The target is an N-acetyltransferase domain-containing protein from Methanohalophilus, possibly a single domain of it.

Target sequence: MELVEILWTEGLDSFDEVYQVRKEVFIGEQDVPEELEIDEIDSIATHITLFDKNRPIATGRLFKKNDTYYIGRVCVLSNSRG

Starting minibinder: QIFSKEDARFLLYETLIERALKLGGKIEIPSSELIEVIRRGRKMNVARERQEALRKKLIEAGLISPDENPFQ

The predicted pose of the binder on its target:
């Protein structure tokens, strides 16, 4: 991985890349059921996705509840599986 | 010049915290993630200016005390 590009998205706009990373990390590697990993907060959150060229490799989200901003769903694809 | 995937989690938290600070609210992150962000920041010797920038962001976010310097 030489360089990463950063993309900010809102709600479910361009959500496929976020879903792709989360699916591989949380569902594929950690066996978390999909319905627990994807929730209604995604429709109101701001998402960040890191790309290696055109491949999404990492993501996280930010949402506001009351006067507090919550950061979560931070995950990075593993390159060390060989 | 080469950006490793091991640093991607650190970049994500740094960038997300910065964004939330500009929006002006309190910030919450899981305690285990805060510990790992600090641990990673300690090991970035070549980024001393980045360590201080991160410390200032963590203080502004209310995640650490102004009297703390977890990078020294």
């Amino acid at each position: 991985m030489e360089l990463v590009e950063i993309l900010w998205t809102e709600g479910l706009d361009s959500f496929d890349e976020v879903y792709q990373v989360r699916k591989e990390v949380f569902i594929g590697e950690q066996d978390v059921p999909e319905e627990l990993e994807i929730d209604e907060i995604d429709s109101i959150a701001t998402h960040i996705t890191l790309f290696d060229k055109n491949r999404p490799i990492a993501t996280g989200r930010l949402f506001k509840k009351n006067d507090t901003y919550y950061i979560g769903r931070v995950c990075v694809l593993s390159n060390s599986r060989g | 010049q080469i950006f490793s995937k091991e640093d991607a989690r650190f970049l994500l938290y740094e960038t997300l915290i910065e964004r939330a600070l500009k929006l002006g609210g309190k910030i919450e992150i899981p305690s285990s993630e805060l510990i790992e962000v600090i641990r990673r920041g300690r090991k970035m010797n070549v980024a001393r200016e980045r360590q201080e920038a991160l410390r200032k962001k963590l203080i502004e976010a209310g995640l650490i005390s102004p009297d703390e310097n977890p990078f020294q």

All structures and outcomes here are computed by a structural model, and none has been verified by measurement.

## Mutant 1: F3Y and S4N

F3Y and S4N go into the starting design together. Predicted verdict: neutral. In the binder's opening loop, F3 rests against target V4, whereas Y3 lies against target M1 and I57. Neither S4 nor N4 holds a lasting contact. The ring seems to trade one nonpolar surface for another, and the starting design remains the running best.

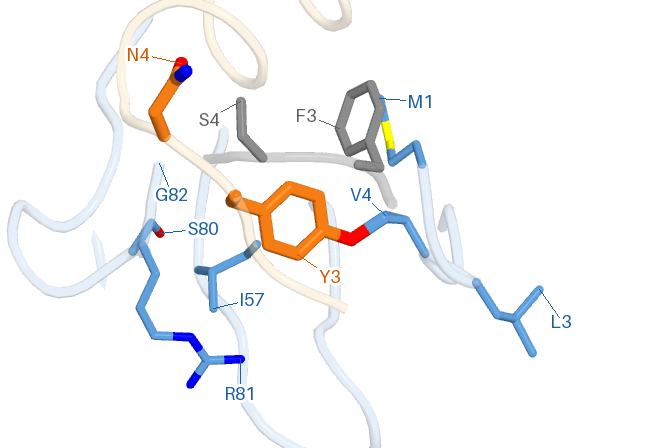
F3Y and S4N near target M1, V4 and I57, with the old binder overlaid on the new pose, old side chains gray, new ones orange and target residues blue. The close-ups each come from a single predicted structure, whose polar contacts are dashed; a bond that most other predictions lack is treated as absent in the text.

## Mutant 2: A8I

Grafting A8I onto the running best leaves its predicted grip about the same. On the binder's first helix, both alanine and isoleucine touch target V76. The larger side chain finds no new partner, while binder L11 loses target L50 and binder K26 loses its packing against target T68. The mutation is dropped.

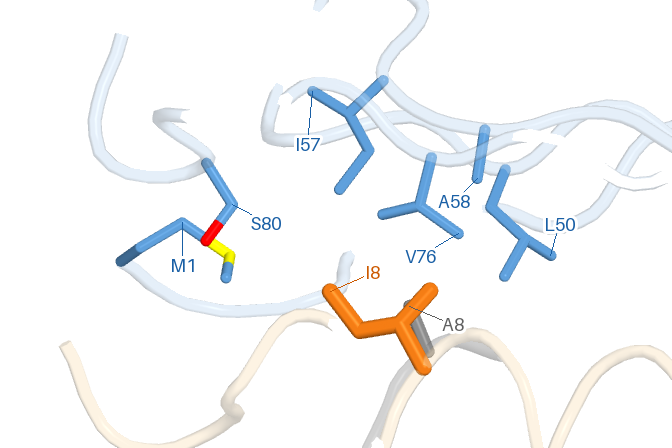
A8I with target L50, A58 and V76.

## Mutant 3: I29M

With I29M, modelled engagement is comparable to the running best. Binder I29, just past a short strand, leans on target I71, but methionine does not settle there. Neighboring binder E28 also loses its contact with target T68 and its backbone hydrogen bond to target I71. This end of the strand apparently tolerates some loosening. I29 stays.

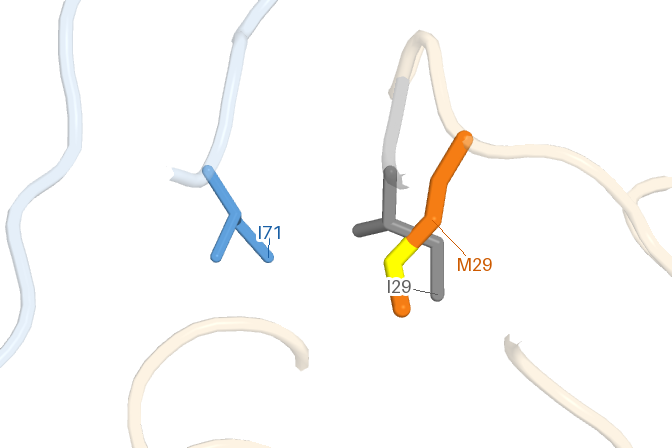
I29M beside target I71.

## Mutant 4: R9L

Next is R9L. Predicted verdict: a gain. On the first helix, arginine lies against target V74, while leucine meets target V76 instead. Valines offer a charged group no partner, so a nonpolar side chain plausibly suits this patch better. R9L enters the running best.

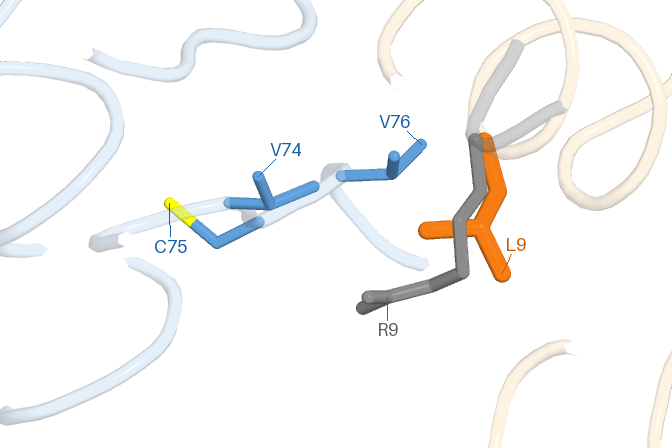
R9L with target V74, C75 and V76.

## Mutant 5: F3Y

Adding F3Y alone leaves the expected grip essentially unchanged. Tyrosine touches target V4 just as phenylalanine does, and its hydroxyl picks up no hydrogen bond to the target. F3 is retained.

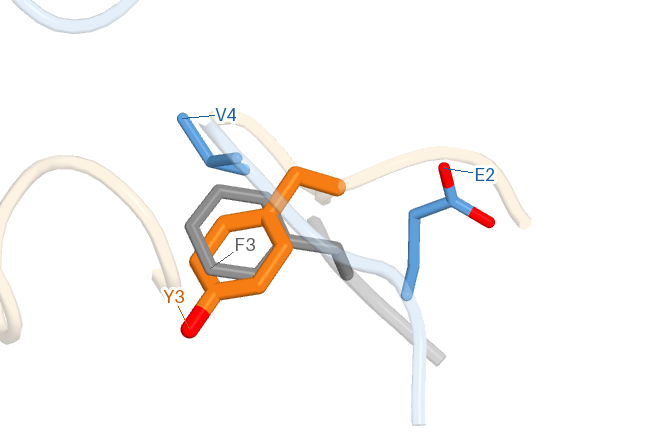
F3Y near target E2 and V4.

## Mutant 6: R40F

R40F gives computed engagement on a par with the running best. On the binder's second helix, neither side chain makes steady contact with the target, so the new ring has no target surface to cover. Binder F3 picks up target I57, with no evident benefit. R40 stays.

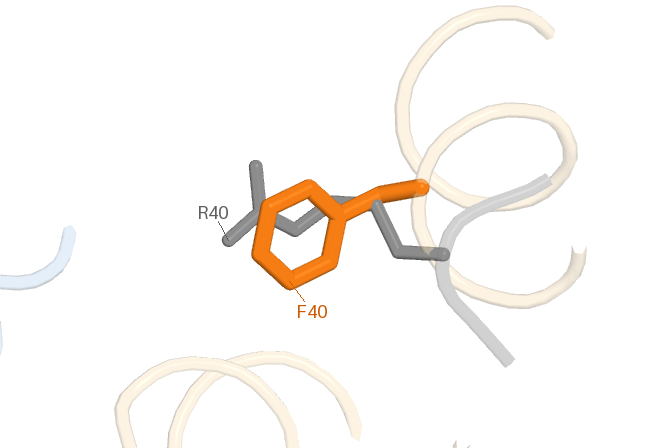
R40F, with no target residue close enough to draw.

## Mutant 7: A8I and R19E

A8I returns, paired with R19E. Predicted verdict: neutral. Binder I8 again touches target V76. On the same helix, binder R19 lies against target W8 and L62 and forms a salt bridge with target E10. Glutamate keeps the packing but loses the bridge, which suggests that the charge pair is dispensable, at least alongside A8I. Neither mutation is kept.

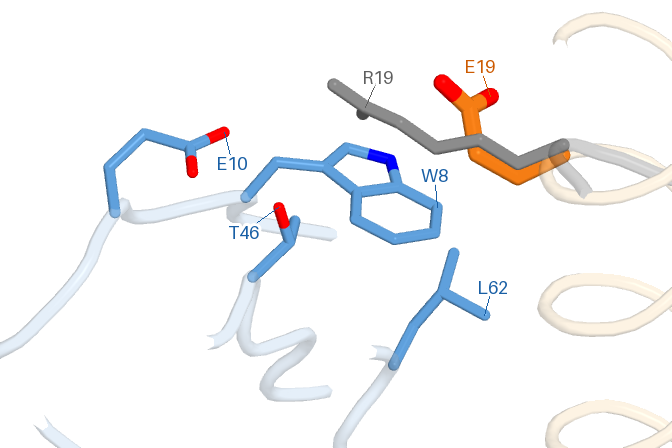
R19E with target W8, E10 and L62.

## Mutant 8: M44N

Grafting on M44N improves the predicted grip. Neither residue at this binder loop position has a lasting target contact, so the contacts do not explain the gain. Asparagine may suit the loop's shape or exposure better, but that is conjecture. M44N joins R9L in the running best.

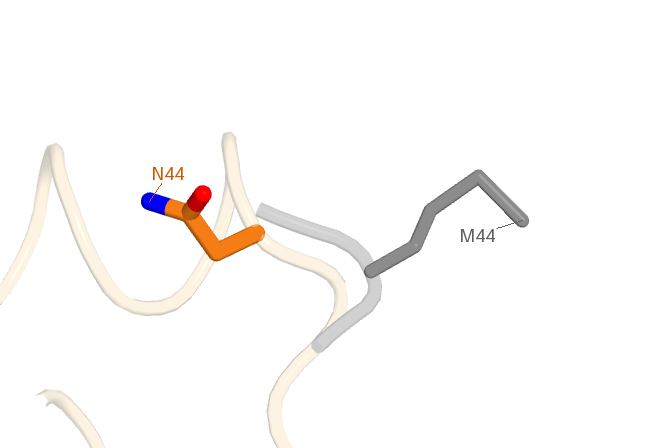
M44N, with the old binder overlaid on the new pose and no target residue close enough to draw.

## Mutant 9: F3Y

With F3Y on this new background, modelled engagement falls below the running best. Tyrosine keeps target V4 and adds target I57, so lost packing is not the explanation. Across three attempts it has never helped, even when reaching new partners. F3 stays.

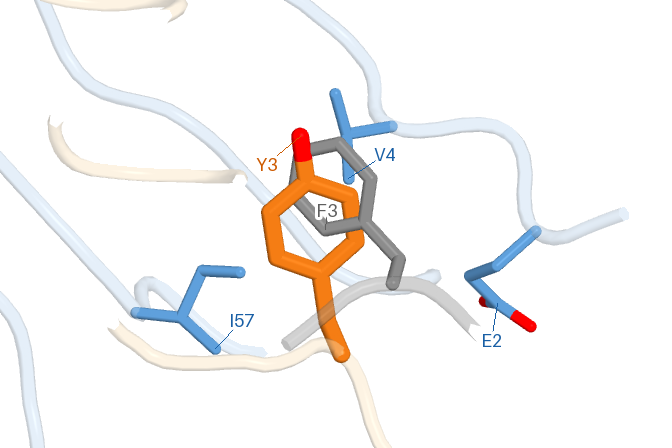
F3Y with target E2, V4 and I57.

## Mutant 10: A20Y

Next is A20Y. Predicted verdict: a large loss. Binder A20, on the first helix, sits against the target's strand residues L62 and Y69. Tyrosine touches the same pair, but binder L12 loses target V74, and binder E28 loses its backbone hydrogen bond to target I71. The ring probably outgrows a space that fits a methyl group and shifts the surrounding interface. Alanine is retained.

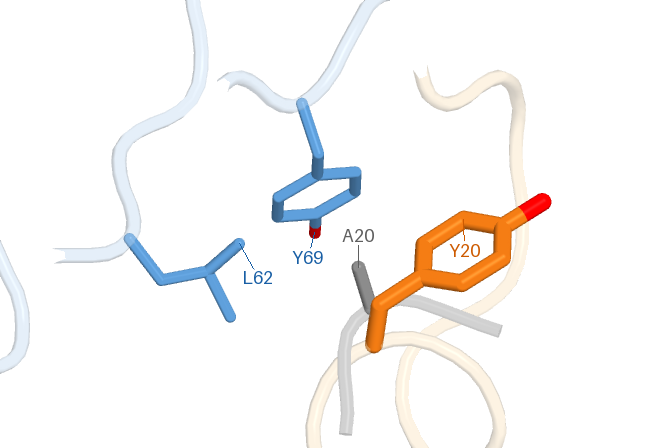
A20Y against target L62 and Y69.

## Mutant 11: T15L

Introducing T15L makes little difference to the expected grip. On the first helix, threonine contacts target W8 and I48, and leucine keeps both while reaching target I6. There seems to be room for a larger nonpolar group, but little reward for it. T15 stays.

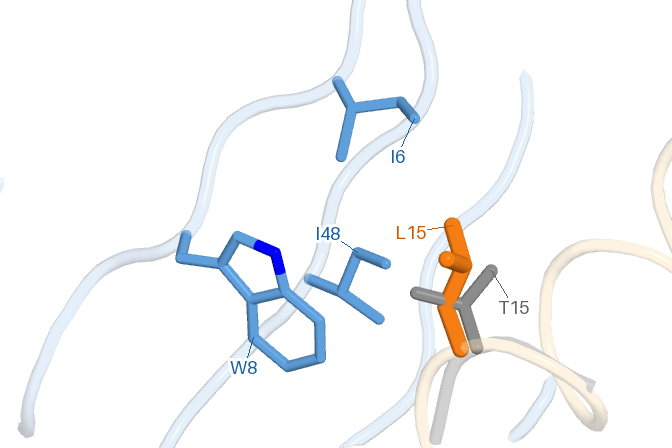
T15L with target I6, W8 and I48.

## Mutant 12: L9F and L23F

Together, L9F and L23F leave computed engagement far below the running best. Binder F9 keeps target V76 and adds V74, while binder F23, farther along the helix, touches target Y69 as leucine does. Rigid rings may fit these surfaces poorly, but the contacts show no clear cause, and neither mutation can be blamed alone. Both leucines stay.

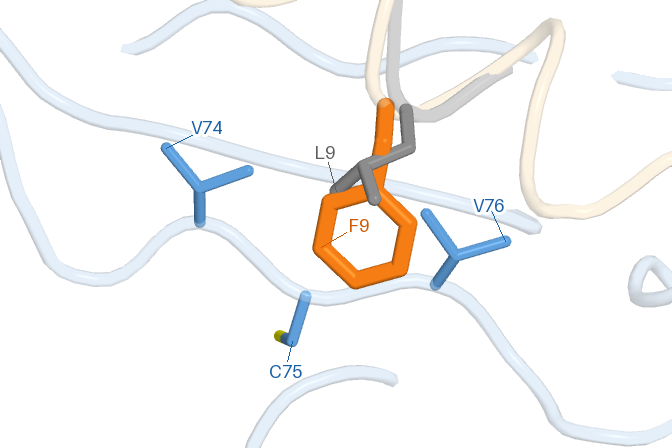
L9F with target V74, C75 and V76.

## Mutant 13: L11A and L12F

L11A and L12F are made together. Predicted verdict: a large loss. Alanine gives up binder L11's contact with target L50 and only grazes target I6. Binder L12 nestles among target I48, L50, A58, T59 and V74, and phenylalanine keeps all but V74.

The start of the binder also rearranges. Its F3 leaves target V4, and its K5 and A8 leave target V76. Instead, K5 forms a salt bridge with target D52, and A8 meets target V4 and L50. A bulkier residue beside a smaller one may reseat the helix, although their effects cannot be separated. Both are dropped.

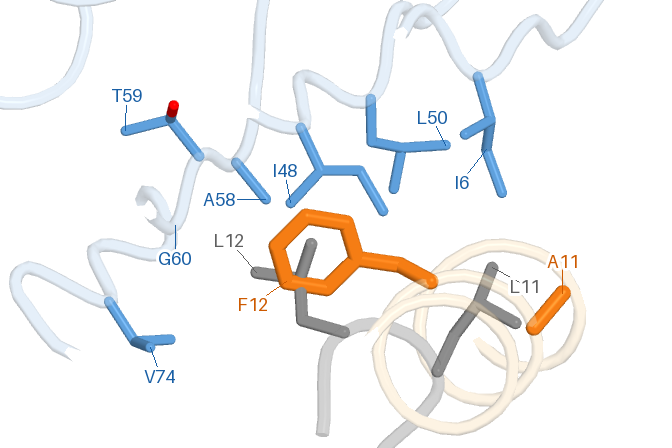
L12F and L11A with target I6, I48, L50, A58 and V74.

## Mutant 14: L9M

Swapping in L9M leaves the predicted grip much as it is. Methionine only brushes target V76, where leucine sits firmly. Nonpolar character may therefore matter more here than close contact with that valine. L9 is retained.

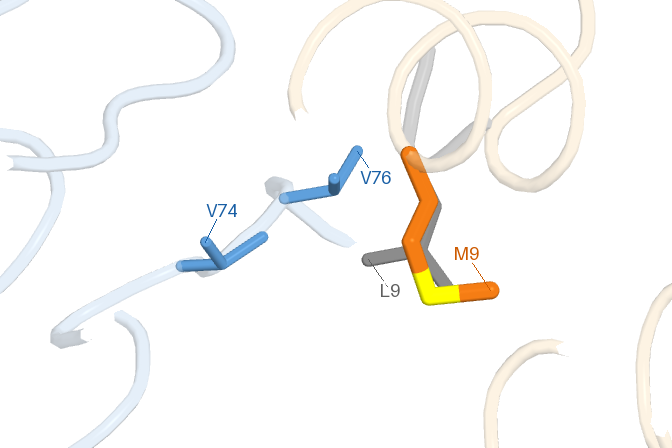
L9M with target V74 and V76.

## Mutant 15: K5R

With K5R, modelled engagement is similar to the running best. Early in the first helix, lysine touches target V76 and S78, while arginine keeps only V76. Both are long and positively charged, and neither forms a salt bridge with the target here, which may make them interchangeable. K5 stays.

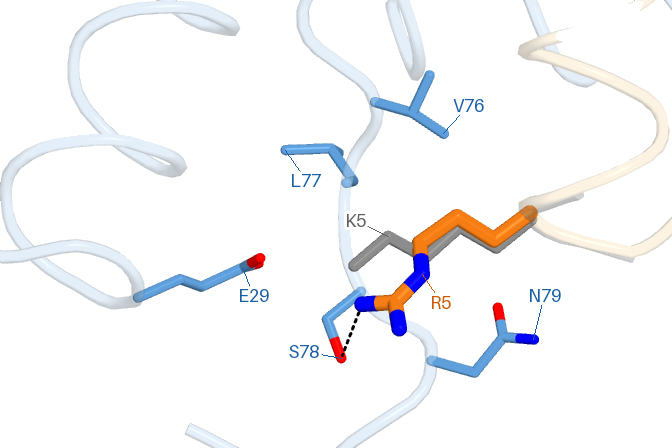
K5R near target E29, V76 and S78.

## Mutant 16: L9I

Next is L9I. Predicted verdict: a loss. Isoleucine contacts target V76 just as leucine does, so the difference is presumably one of shape. It branches next to the backbone, which generally suits a helix less well than the shapes of leucine or methionine. L9 stays.

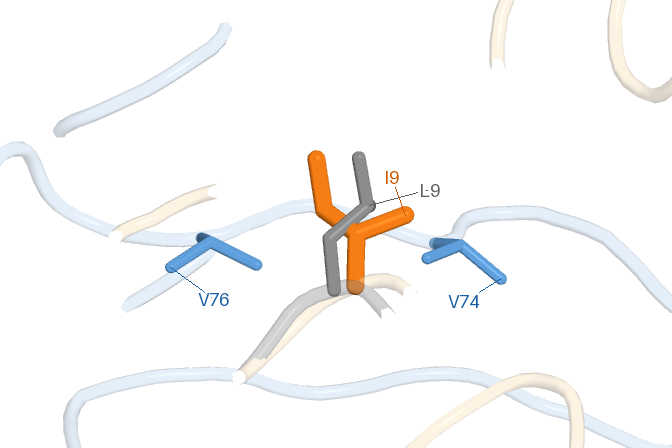
L9I with target V74 and V76.

## Mutant 17: I2Q and F10L

Grafting I2Q and F10L onto the running best improves its predicted grip. Neither position, in the opening loop and first helix respectively, touches the target steadily before or after. Binder K5 even loses target V76, and binder L11 loses target L50, so the contacts do not account for the gain. The pair may benefit the binder's own fold, but neither mutation can take the credit alone. Both are kept.

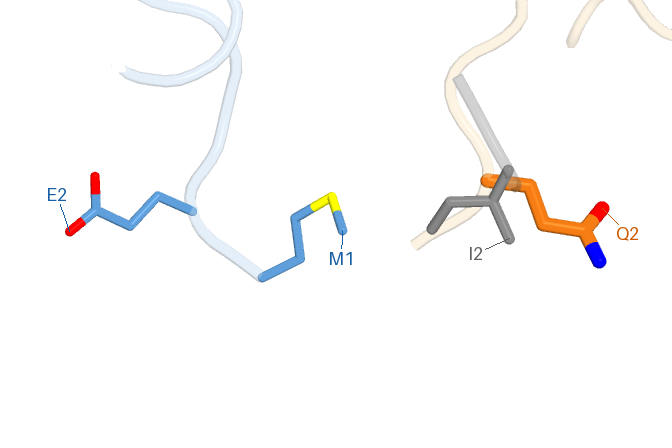
I2Q near target M1 and E2.

## The overall best

The best design carries I2Q, R9L, F10L and M44N. It ranks far above the starting design in the predictions, and its interface is modelled with confidence.

Final sequence: QQFSKEDALLLLYETLIERALKLGGKIEIPSSELIEVIRRGRKNNVARERQEALRKKLIEAGLISPDENPFQ

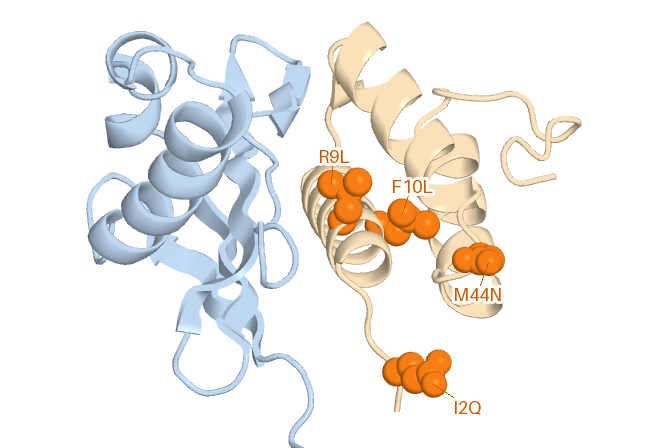
The final complex, with the target pale blue, the binder pale orange and side chains that differ from the start as orange spheres.

## What this target wants

The predictions favor a helix that lays nonpolar side chains across the target's sheet and adjoining loop. Binder L12 contacts target I48, L50, A58, T59 and V74, and binder L16 contacts target W8, I48, G60, R61 and I71. Binder Y13 covers target I71 and V74, and binder L23 meets target Y69. Alongside, binder K26 and E28 pair through their backbones with target D67, Y69 and I71. Positions 13, 16, 26 and 28 are never mutated, so their importance is inferred from contacts alone.

The clearest predicted preferences are leucine or methionine at binder position 9, near target V76, and a small residue at 20, against target L62 and Y69. Binder positions 5, 8, 15, 19 and 29 tolerate the alternatives tried, and position 3 is best left as phenylalanine. Away from the interface, N44 and the Q2 and L10 pair are favored for reasons the contacts leave open.

The predictions argue against arginine or isoleucine at 9 and against new aromatic bulk on the helix's binding face. Every large loss includes such a ring, although only A20Y isolates its effect.